A tryptophan at the start of a helix marks this site on the C-type lectin domain of mouse macrophage mannose receptor 1. The binder is an antibody Fv, followed through a ranked series of variants. All structures and outcomes here are computed predictions, not measurements.

Target: FYGHCYYFESSFTRSWGQASLECLRMGASLVSIETAAESSFLSYRVEPLKSKTNFWIGMFRNVEGKWLWLNDNPVSFVNWKTGDPSGERNDCVVLASSSGLWNNIHCSSYKGFICK

Starting Fv: VH: EVQLVESGGGLVQPGGSLRLSCAASGFTFSDYDMNWVRQAPGKGLEWVGEISGSRSPVTTHYAESVKGRFTISRDDSKNSLYLQMNSLKTEDTAVYYCARVEYPESSRLGVGIIFDPWGQGTTVTVSS VL: DIVMTQTPLSLSVTPGQPASISCKSSQSLKFAGEYNLLNWVLQKPGQSPQRLIYEASNRASGVPDRFSGSGSGTDFTLKISRVEAEDVGVYYCMQVLILPTFGQGTKLEIK

In silico complex, binder last:
């Protein structure tokens, strides 16, 4: 998509930290979603996988409470599910494969992941 | 109690093969990534390799010094980790430890890992 | 591979006195802008290695508060505020950002 290659892992589930290190070992990063067009593309690609897992993306909440991308790109586009972000210890973000919307959840949960 | 016990060490000639085992107890073995670390006599610790916990295809990674010669495997039904060592060299002489990867609760993003516990070690001696 | 360099390699300390060990990495160990993926490990005489510090500054469970870690990026320090006889052994720094590598170890002795 627009000169980027994406890796989708739906069978091998990891915590957010484990998934981010897997992407790093491939020379990539957990995906940043920077535009609505990119969001629509990823939603289209993950929808057939909705029965398997939701997917970790590269957004996290730092110690100051700010939502950041792991690759340091500025946050300009967001696609939160209504009512999210919510919860005190839910510092990591999944892309819901059924909707393309974002949930924050506990980073220790096991999910698929997308590298870019 | 959480416990790891290595076995299978011994004396072997250069070019030979040896298989180490690590028996795990006191935790759900299949949930945890596992590592091998070695220590040559009078020397420091050297990481050998890792194997992921299994819910899907297992991944392995190796130190460059052993890549192509050593193979890590696991049998979750037996709570056992293995290290197959082929084409052994005198430089492979060491005590071999297995270690479990733990993710401390206070690591907010789950990237802070600890090796805990470590086994007691098994000694491999490669000499002619 | 990320090379880990410890100084000093040997340290002799009077009981009750402070000790300080330096660890330097060949690359930054910083992850997500804030997390330094540097551990400290202790191997007491005749024993297996054991956990001590993770993420540069967090004590592992059961580790006495006289142990503290600090540093960021490439430069890290382990401090023991008051050395006790049970603290003797070899201290290793270890990076866990990529495939793990250890420093050479620092042997702590009581004089």
């Amino acid at each position: 998509f627009y000169g980027h290659c994406y890796y989708f892992e739906s069978s091998f589930t990891r915590s957010w930290g484990q998934a981010s290190l897997e992407c790093l070992r491939m020379g990539a990063s957990l995906v940043s979603i920077e535009t609505a067009a990119e969001s629509s593309f990823l939603s289209y690609r993950v929808e057939p996988l909705k029965s398997k897992t939701n997917f970790w993306i590269g957004m996290f909440r730092n110690v100051e409470g700010k939502w950041l991308w792991l690759n340091d790109n500025p946050v300009s586009f967001v696609n939160w599910k209504t009512g999210d972000p919510s919860g005190e210890r839910n510092d990591c973000v999944v892309l819901a494969s059924s909707s393309g919307l974002w949930n924050n959840i506990h980073c220790s949960s096991y999910k698929g992941f997308i590298c870019k | 109690e959480v416990q790891l016990v290595e076995s299978g060490g011994g004396l072997v000639q250069p070019g030979g093969s040896l298989r180490l085992s690590c028996a795990a107890s006191g935790f759900t073995f299949s949930d945890y990534d596992m590592n091998w670390v070695r220590q040559a006599p009078g020397k420091g610790l050297e990481w050998v390799g890792e194997i992921s916990g299994s819910r899907s295809p297992v991944t392995t990674h190796y130190a460059e010094s052993v890549k192509g010669r050593f193979t890590i495997s696991r049998d979750d039904s037996k709570n056992s980790l293995y290290l197959q060592m082929n084409s052994l060299k005198t430089e492979d002489t060491a005590v071999y430890y297995c270690a479990r990867v733990e993710y401390p609760e206070s690591s907010r993003l789950g990237v802070g890992i600890i090796f805990d516990p470590w086994g007691q070690g098994t000694t491999v001696t490669v000499s002619s | 591979d990320i090379v880990m360099t410890q100084t000093p390699l040997s340290l002799s300390v009077t009981p009750g006195q402070p000790a300080s060990i330096s660890c330097k990495s060949s690359q930054s160990l910083k992850f997500a802008g804030e997390y330094n993926l540097l551990n400290w490990v202790l191997q007491k005489p005749g024993q297996s290695p054991q956990r001590l510090i993770y993420e540069a500054s967090n004590r592992a469970s059961g580790v006495p508060d006289r142990f503290s870690g600090s540093g960021s990026g490439t430069d890290f320090t382990l401090k023991i505020s008051r050395v006790e006889a049970e603290d003797v052994g070899v201290y290793y720094c270890m990076q866990v950002l990529i495939l793990p590598t250890f420093g050479q170890g620092t042997k702590l002795e009581i004089k």

Numbering runs sequentially along each chain. Binder residues are marked heavy or light, and all others belong to the target.

Step 1 is light Glu34Phe, in CDR-L1. Per the model, binding moves neither up nor down relative to the parent sequence. The glutamate only grazes Asn62 and Val63, while the ring rests against both. The added contact brings no evident gain, and the swap is dropped.

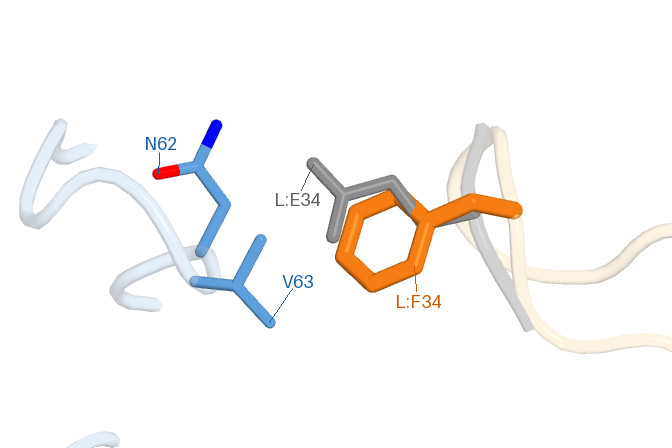
Light Glu34Phe beside Asn62 and Val63, with the old side chain gray, the new one orange and target residues blue. Each close-up shows one of several predicted models, with close polar atoms joined by dashes; only those that persist from model to model count as bonds in the text.

Step 2 is heavy Leu109Asp, in CDR-H3. With it present, the binder's hold is predicted to loosen sharply. The leucine lies against Trp16 and Phe60 and makes a backbone-to-backbone hydrogen bond with Gly17. The aspartate variant cannot be placed reliably, probably because burying a charge against aromatic rings is costly. Leucine stays.

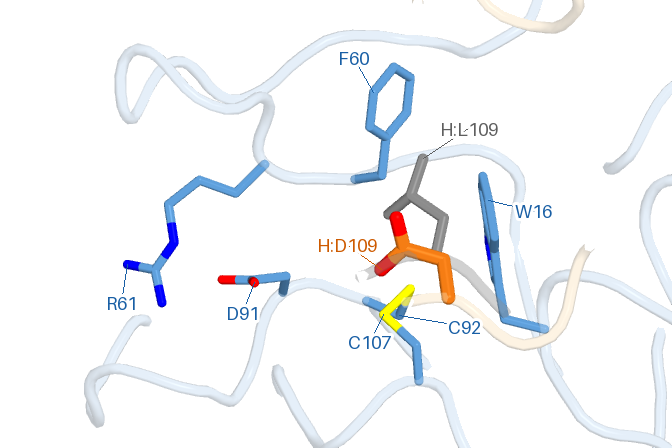
Heavy Leu109Asp among Trp16, Phe60, Cys92 and Cys107.

Step 3, heavy Val101Thr and Gly110Asn with light Glu34Val: no real change in predicted binding. Heavy 101 has no lasting target contact either way. Heavy 110 trades a faint touch on Gly17 and Gln18 for packing against Ser15 and Ser108, while light 34 falls out of contact. None of the swaps is kept.

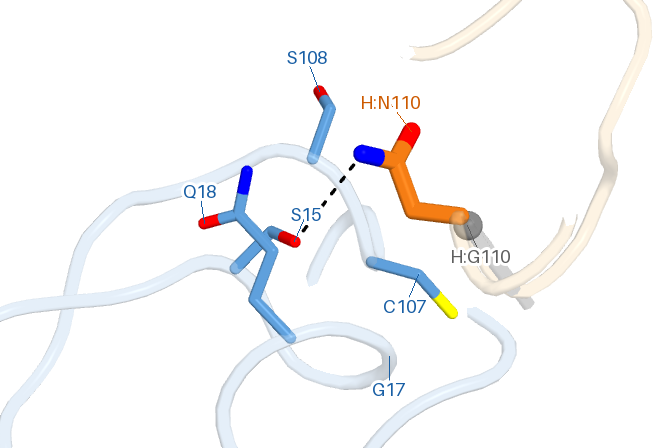
Heavy Gly110Asn near Ser15, Gly17, Gln18 and Ser108.

Step 4 pairs heavy Arg108Asp with light Ala32Tyr, and modelled binding deteriorates greatly. In the parent sequence, the arginine forms a salt bridge with Asp91, hydrogen-bonds to the Arg61 backbone and leans on Val63, while the alanine meets Phe60. The variant's placement is uncertain. Repulsion from Asp91 or crowding at Phe60 could each be responsible, and both swaps are dropped.

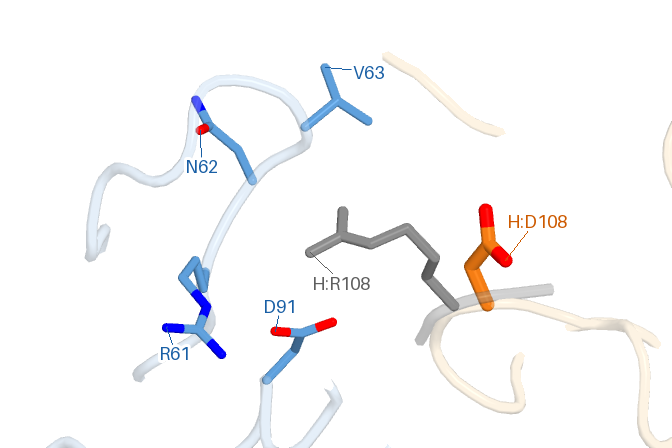
Heavy Arg108Asp beside Arg61, Asn62, Val63 and Asp91.

Step 5 combines heavy Ser52Tyr, Ser56Tyr and Arg108Met. Per the model, binding stays about level. In CDR-H2, heavy 52 extends from Phe12 to Arg14 and hydrogen-bonds to Glu22 and Arg25. Heavy 56, formerly skimming Ser11 and Phe12, covers Phe12 through Arg14 and bonds to the Thr13 backbone. The methionine, however, gives up the arginine's polar contacts and only brushes Val63. Gains and losses may cancel, and the parent sequence stands.

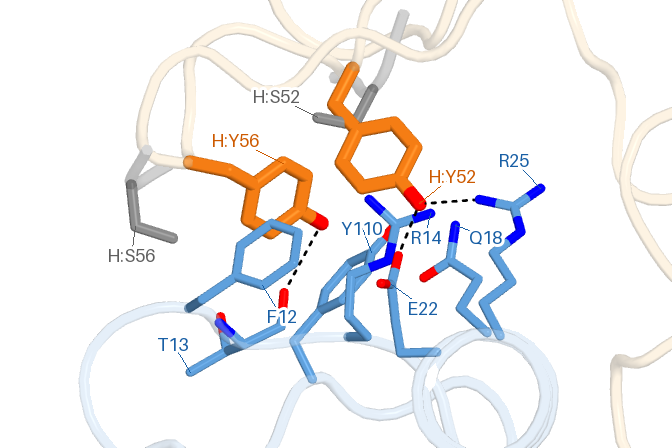
Heavy Ser52Tyr and Ser56Tyr with Phe12, Thr13, Arg14, Glu22 and Arg25.

Step 6 is light Leu97Asp, in CDR-L3. With this swap in place, the hold on the target is expected to loosen. The leucine sits against Leu24 on the helix, and the variant has no dependable pose. A carboxylate is presumably a poor partner for that nonpolar side chain, and leucine is retained.

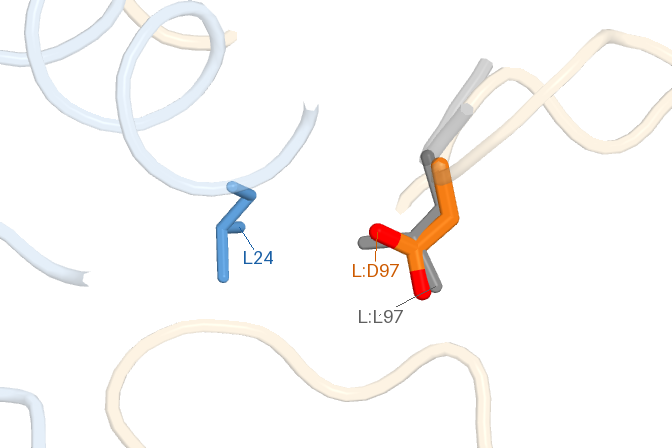
Light Leu97Asp next to Leu24.

Step 7, heavy Ser56Ile with heavy Arg108Val: a worse predicted binder. The new contacts cannot be read with confidence. The serine had little contact to lose, whereas valine cannot reproduce the arginine's bonds to Asp91 and Arg61. That makes heavy 108 the likelier cause, though it is not isolated. Neither swap carries forward.

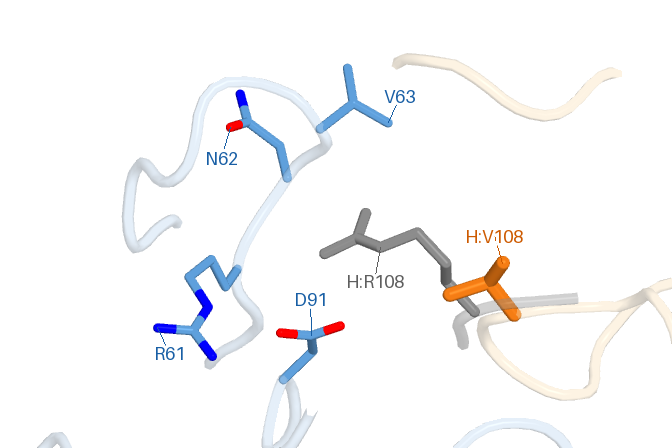
Heavy Arg108Val beside Arg61, Val63 and Asp91.

Step 8 is heavy Tyr103Glu, in CDR-H3, and computed binding improves. Both residues touch Gln18 and hydrogen-bond to it, so the contacts do not explain the gain. A negative charge may suit the neighborhood of Arg14. This variant becomes the parent sequence.

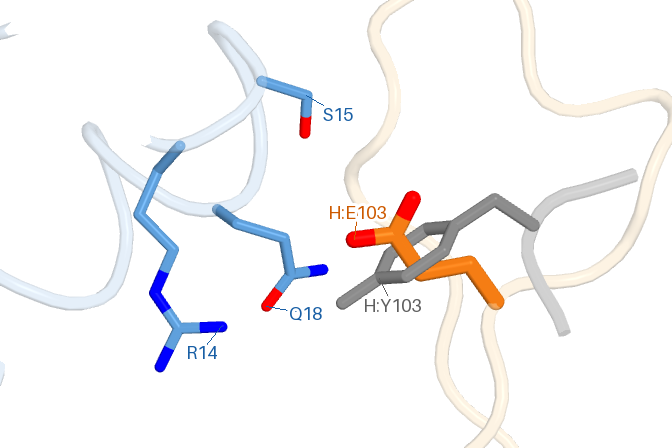
Heavy Tyr103Glu with Arg14, Ser15 and Gln18.

Step 9 is light Glu34Ile. Per the model, binding moves downward. The glutamate's faint contacts with Phe60, Asn62 and Val63 vanish and the pose shifts. Heavy Asp33 loses its salt bridge with Arg14, and heavy Arg108 leaves the Arg61 backbone and meets the like-charged Arg89. These indirect changes may matter more than the local loss, since valine here also lost contact in step 3 without a net penalty. The swap is dropped.

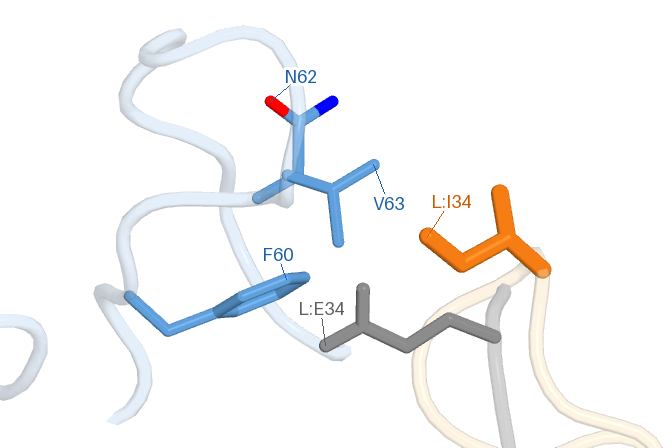
Light Glu34Ile near Phe60, Asn62 and Val63.

Step 10 joins heavy Leu109Met and Gly110Lys to light Glu34Ala. With all three present, the predicted hold loosens greatly. The methionine keeps the leucine's contacts and adds Cys107, the lysine reaches Ser108, and the alanine makes no stable contact. Elsewhere, heavy Arg108 again loses the Arg61 backbone and nears Arg89, and light Ile98 comes off Leu24. Those losses plausibly outweigh the new packing, but no single swap can be blamed. None is kept.

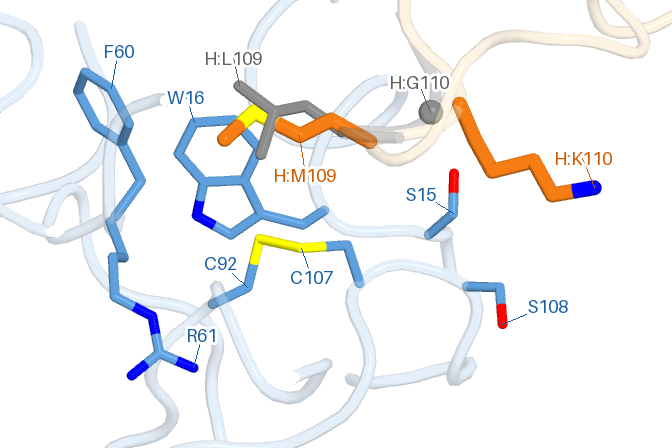
Heavy Leu109Met and Gly110Lys among Trp16, Phe60, Cys107 and Ser108.

Step 11, light Ile98Leu in CDR-L3: a better binder, by prediction. Either side chain lies against Leu24, so the contacts offer no clear reason. Leucine branches farther from the backbone and may fit the helix surface more easily. It enters the parent sequence.

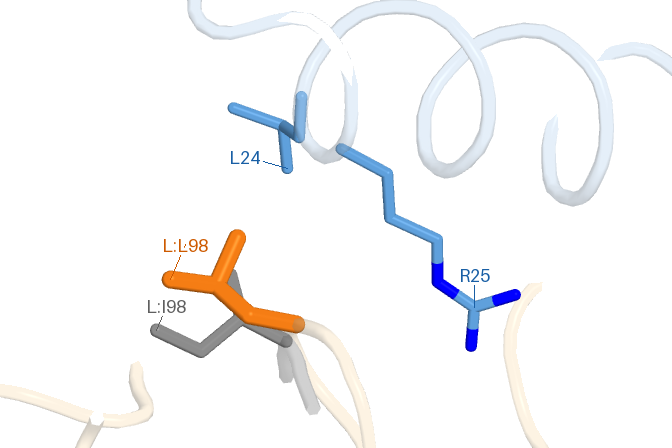
Light Ile98Leu beside Leu24 and Arg25.

Step 12 pairs light Ala32Met with light Glu34Ile, and modelled binding deteriorates. The methionine spreads from Phe60 onto Trp16 and Leu70, but light Phe31 loses Trp16, suggesting competition for the same surface. The isoleucine stays clear of the target, and heavy Glu50 loses its salt bridge with Arg25. Light Glu34Ile was unfavorable alone, so the methionine's own effect is unresolved. Both are dropped.

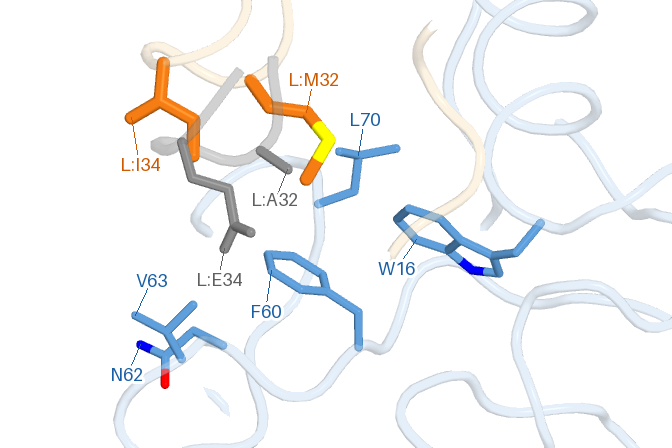
Light Ala32Met and Glu34Ile with Trp16, Phe60, Val63 and Leu70.

Step 13 combines heavy Asp33Glu, in CDR-H1, with heavy Leu109Ile. Per the model, binding falls relative to the parent sequence. The longer acid no longer pairs with Arg14. The isoleucine keeps Trp16 and Phe60 and adds Cys92 and Cys107, but the backbone bond to Gly17 goes, as does the bond from heavy Arg108 to Arg61. Both swaps preserve chemical class, which suggests that shape matters at one or both positions. The parent sequence stands.

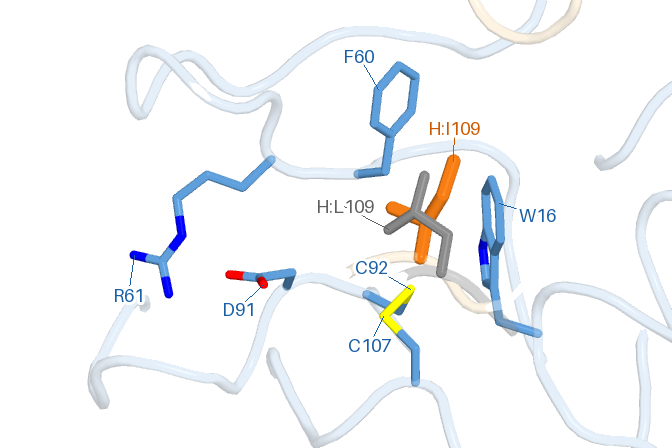
Heavy Leu109Ile among Trp16, Phe60, Cys92 and Cys107.

Step 14 is heavy Gly53Asp, in CDR-H2, with heavy Gly112Arg, in CDR-H3. Provided both are present, the hold is predicted to tighten. The glycines made little or no contact. Now the aspartate forms a salt bridge with Arg14, both new residues touch and hydrogen-bond to Tyr110, and the arginine lies along Gln18, bonding to it through the backbone. The arginine also comes close to Arg14, a repulsion that the aspartate may offset. The two carry forward and share the credit.

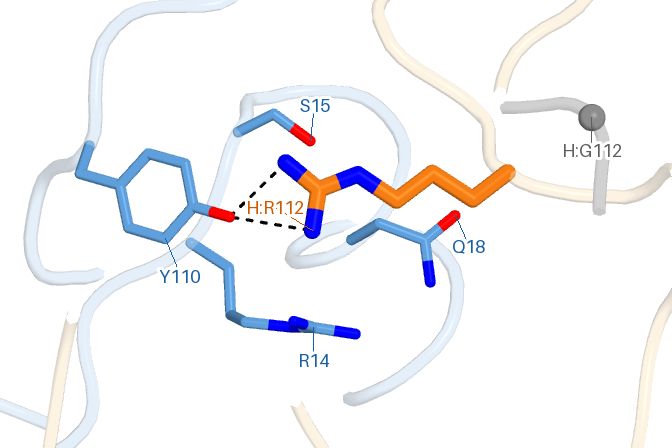
Heavy Gly112Arg with Arg14, Gln18 and Tyr110.

Step 15, heavy Ser52Thr and Thr59Arg with light Lys30Leu: a better predicted binder. Both heavy positions keep Phe12, while the new threonine adds packing against Arg14 and the arginine reaches Glu9 for a salt bridge. Light 30 has no persistent contact before or after. The CDR-H2 swaps are the likelier source of the gain, though neither is tested alone. All three are kept.

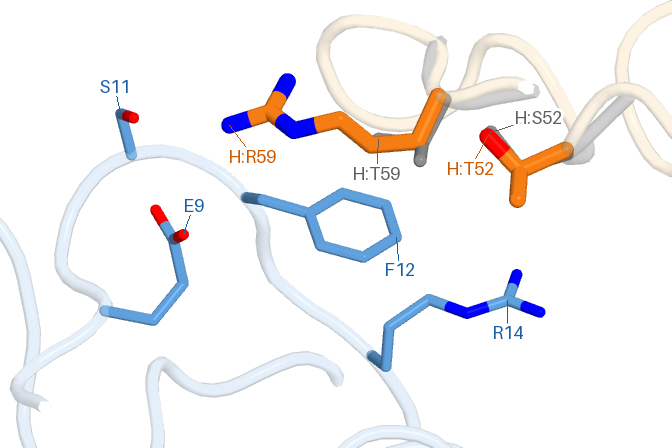
Heavy Ser52Thr and Thr59Arg beside Glu9, Phe12 and Arg14.

The step 15 variant is the best of the series and is predicted to bind far better than the start. It carries heavy Ser52Thr, Gly53Asp, Thr59Arg, Tyr103Glu and Gly112Arg, with light Lys30Leu and Ile98Leu.

Final Fv: VH: EVQLVESGGGLVQPGGSLRLSCAASGFTFSDYDMNWVRQAPGKGLEWVGEITDSRSPVRTHYAESVKGRFTISRDDSKNSLYLQMNSLKTEDTAVYYCARVEEPESSRLGVRIIFDPWGQGTTVTVSS VL: DIVMTQTPLSLSVTPGQPASISCKSSQSLLFAGEYNLLNWVLQKPGQSPQRLIYEASNRASGVPDRFSGSGSGTDFTLKISRVEAEDVGVYYCMQVLLLPTFGQGTKLEIK

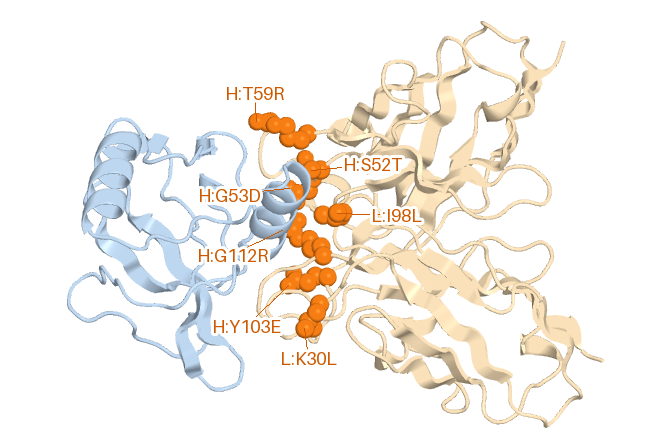
The whole final complex, with the target pale blue, the binder pale orange and side chains that differ from the start as orange spheres.

The predictions favor well-fitted nonpolar side chains on this target's hydrophobic patches: heavy Leu109, light Phe31 and light Ala32 around Trp16 and Phe60, and leucines at light 97 and 98 against Leu24. Around these they favor complementary charges, with aspartates at heavy 33 and 53 for Arg14, heavy Glu50 for Arg25, heavy Arg59 for Glu9 and heavy Arg108 for Asp91. Heavy Glu103 and Arg112 serve Gln18, the latter also reaching Tyr110, while heavy Thr52 sits against Phe12 and Arg14.

They disfavor aspartate on either hydrophobic patch and isoleucine at light 34. Less certainly, they disfavor replacing heavy Arg108 without compensation, or altering side-chain shape at heavy 33 and 109. Extra packing alone is an unreliable guide, especially when existing salt bridges and backbone hydrogen bonds are lost alongside it.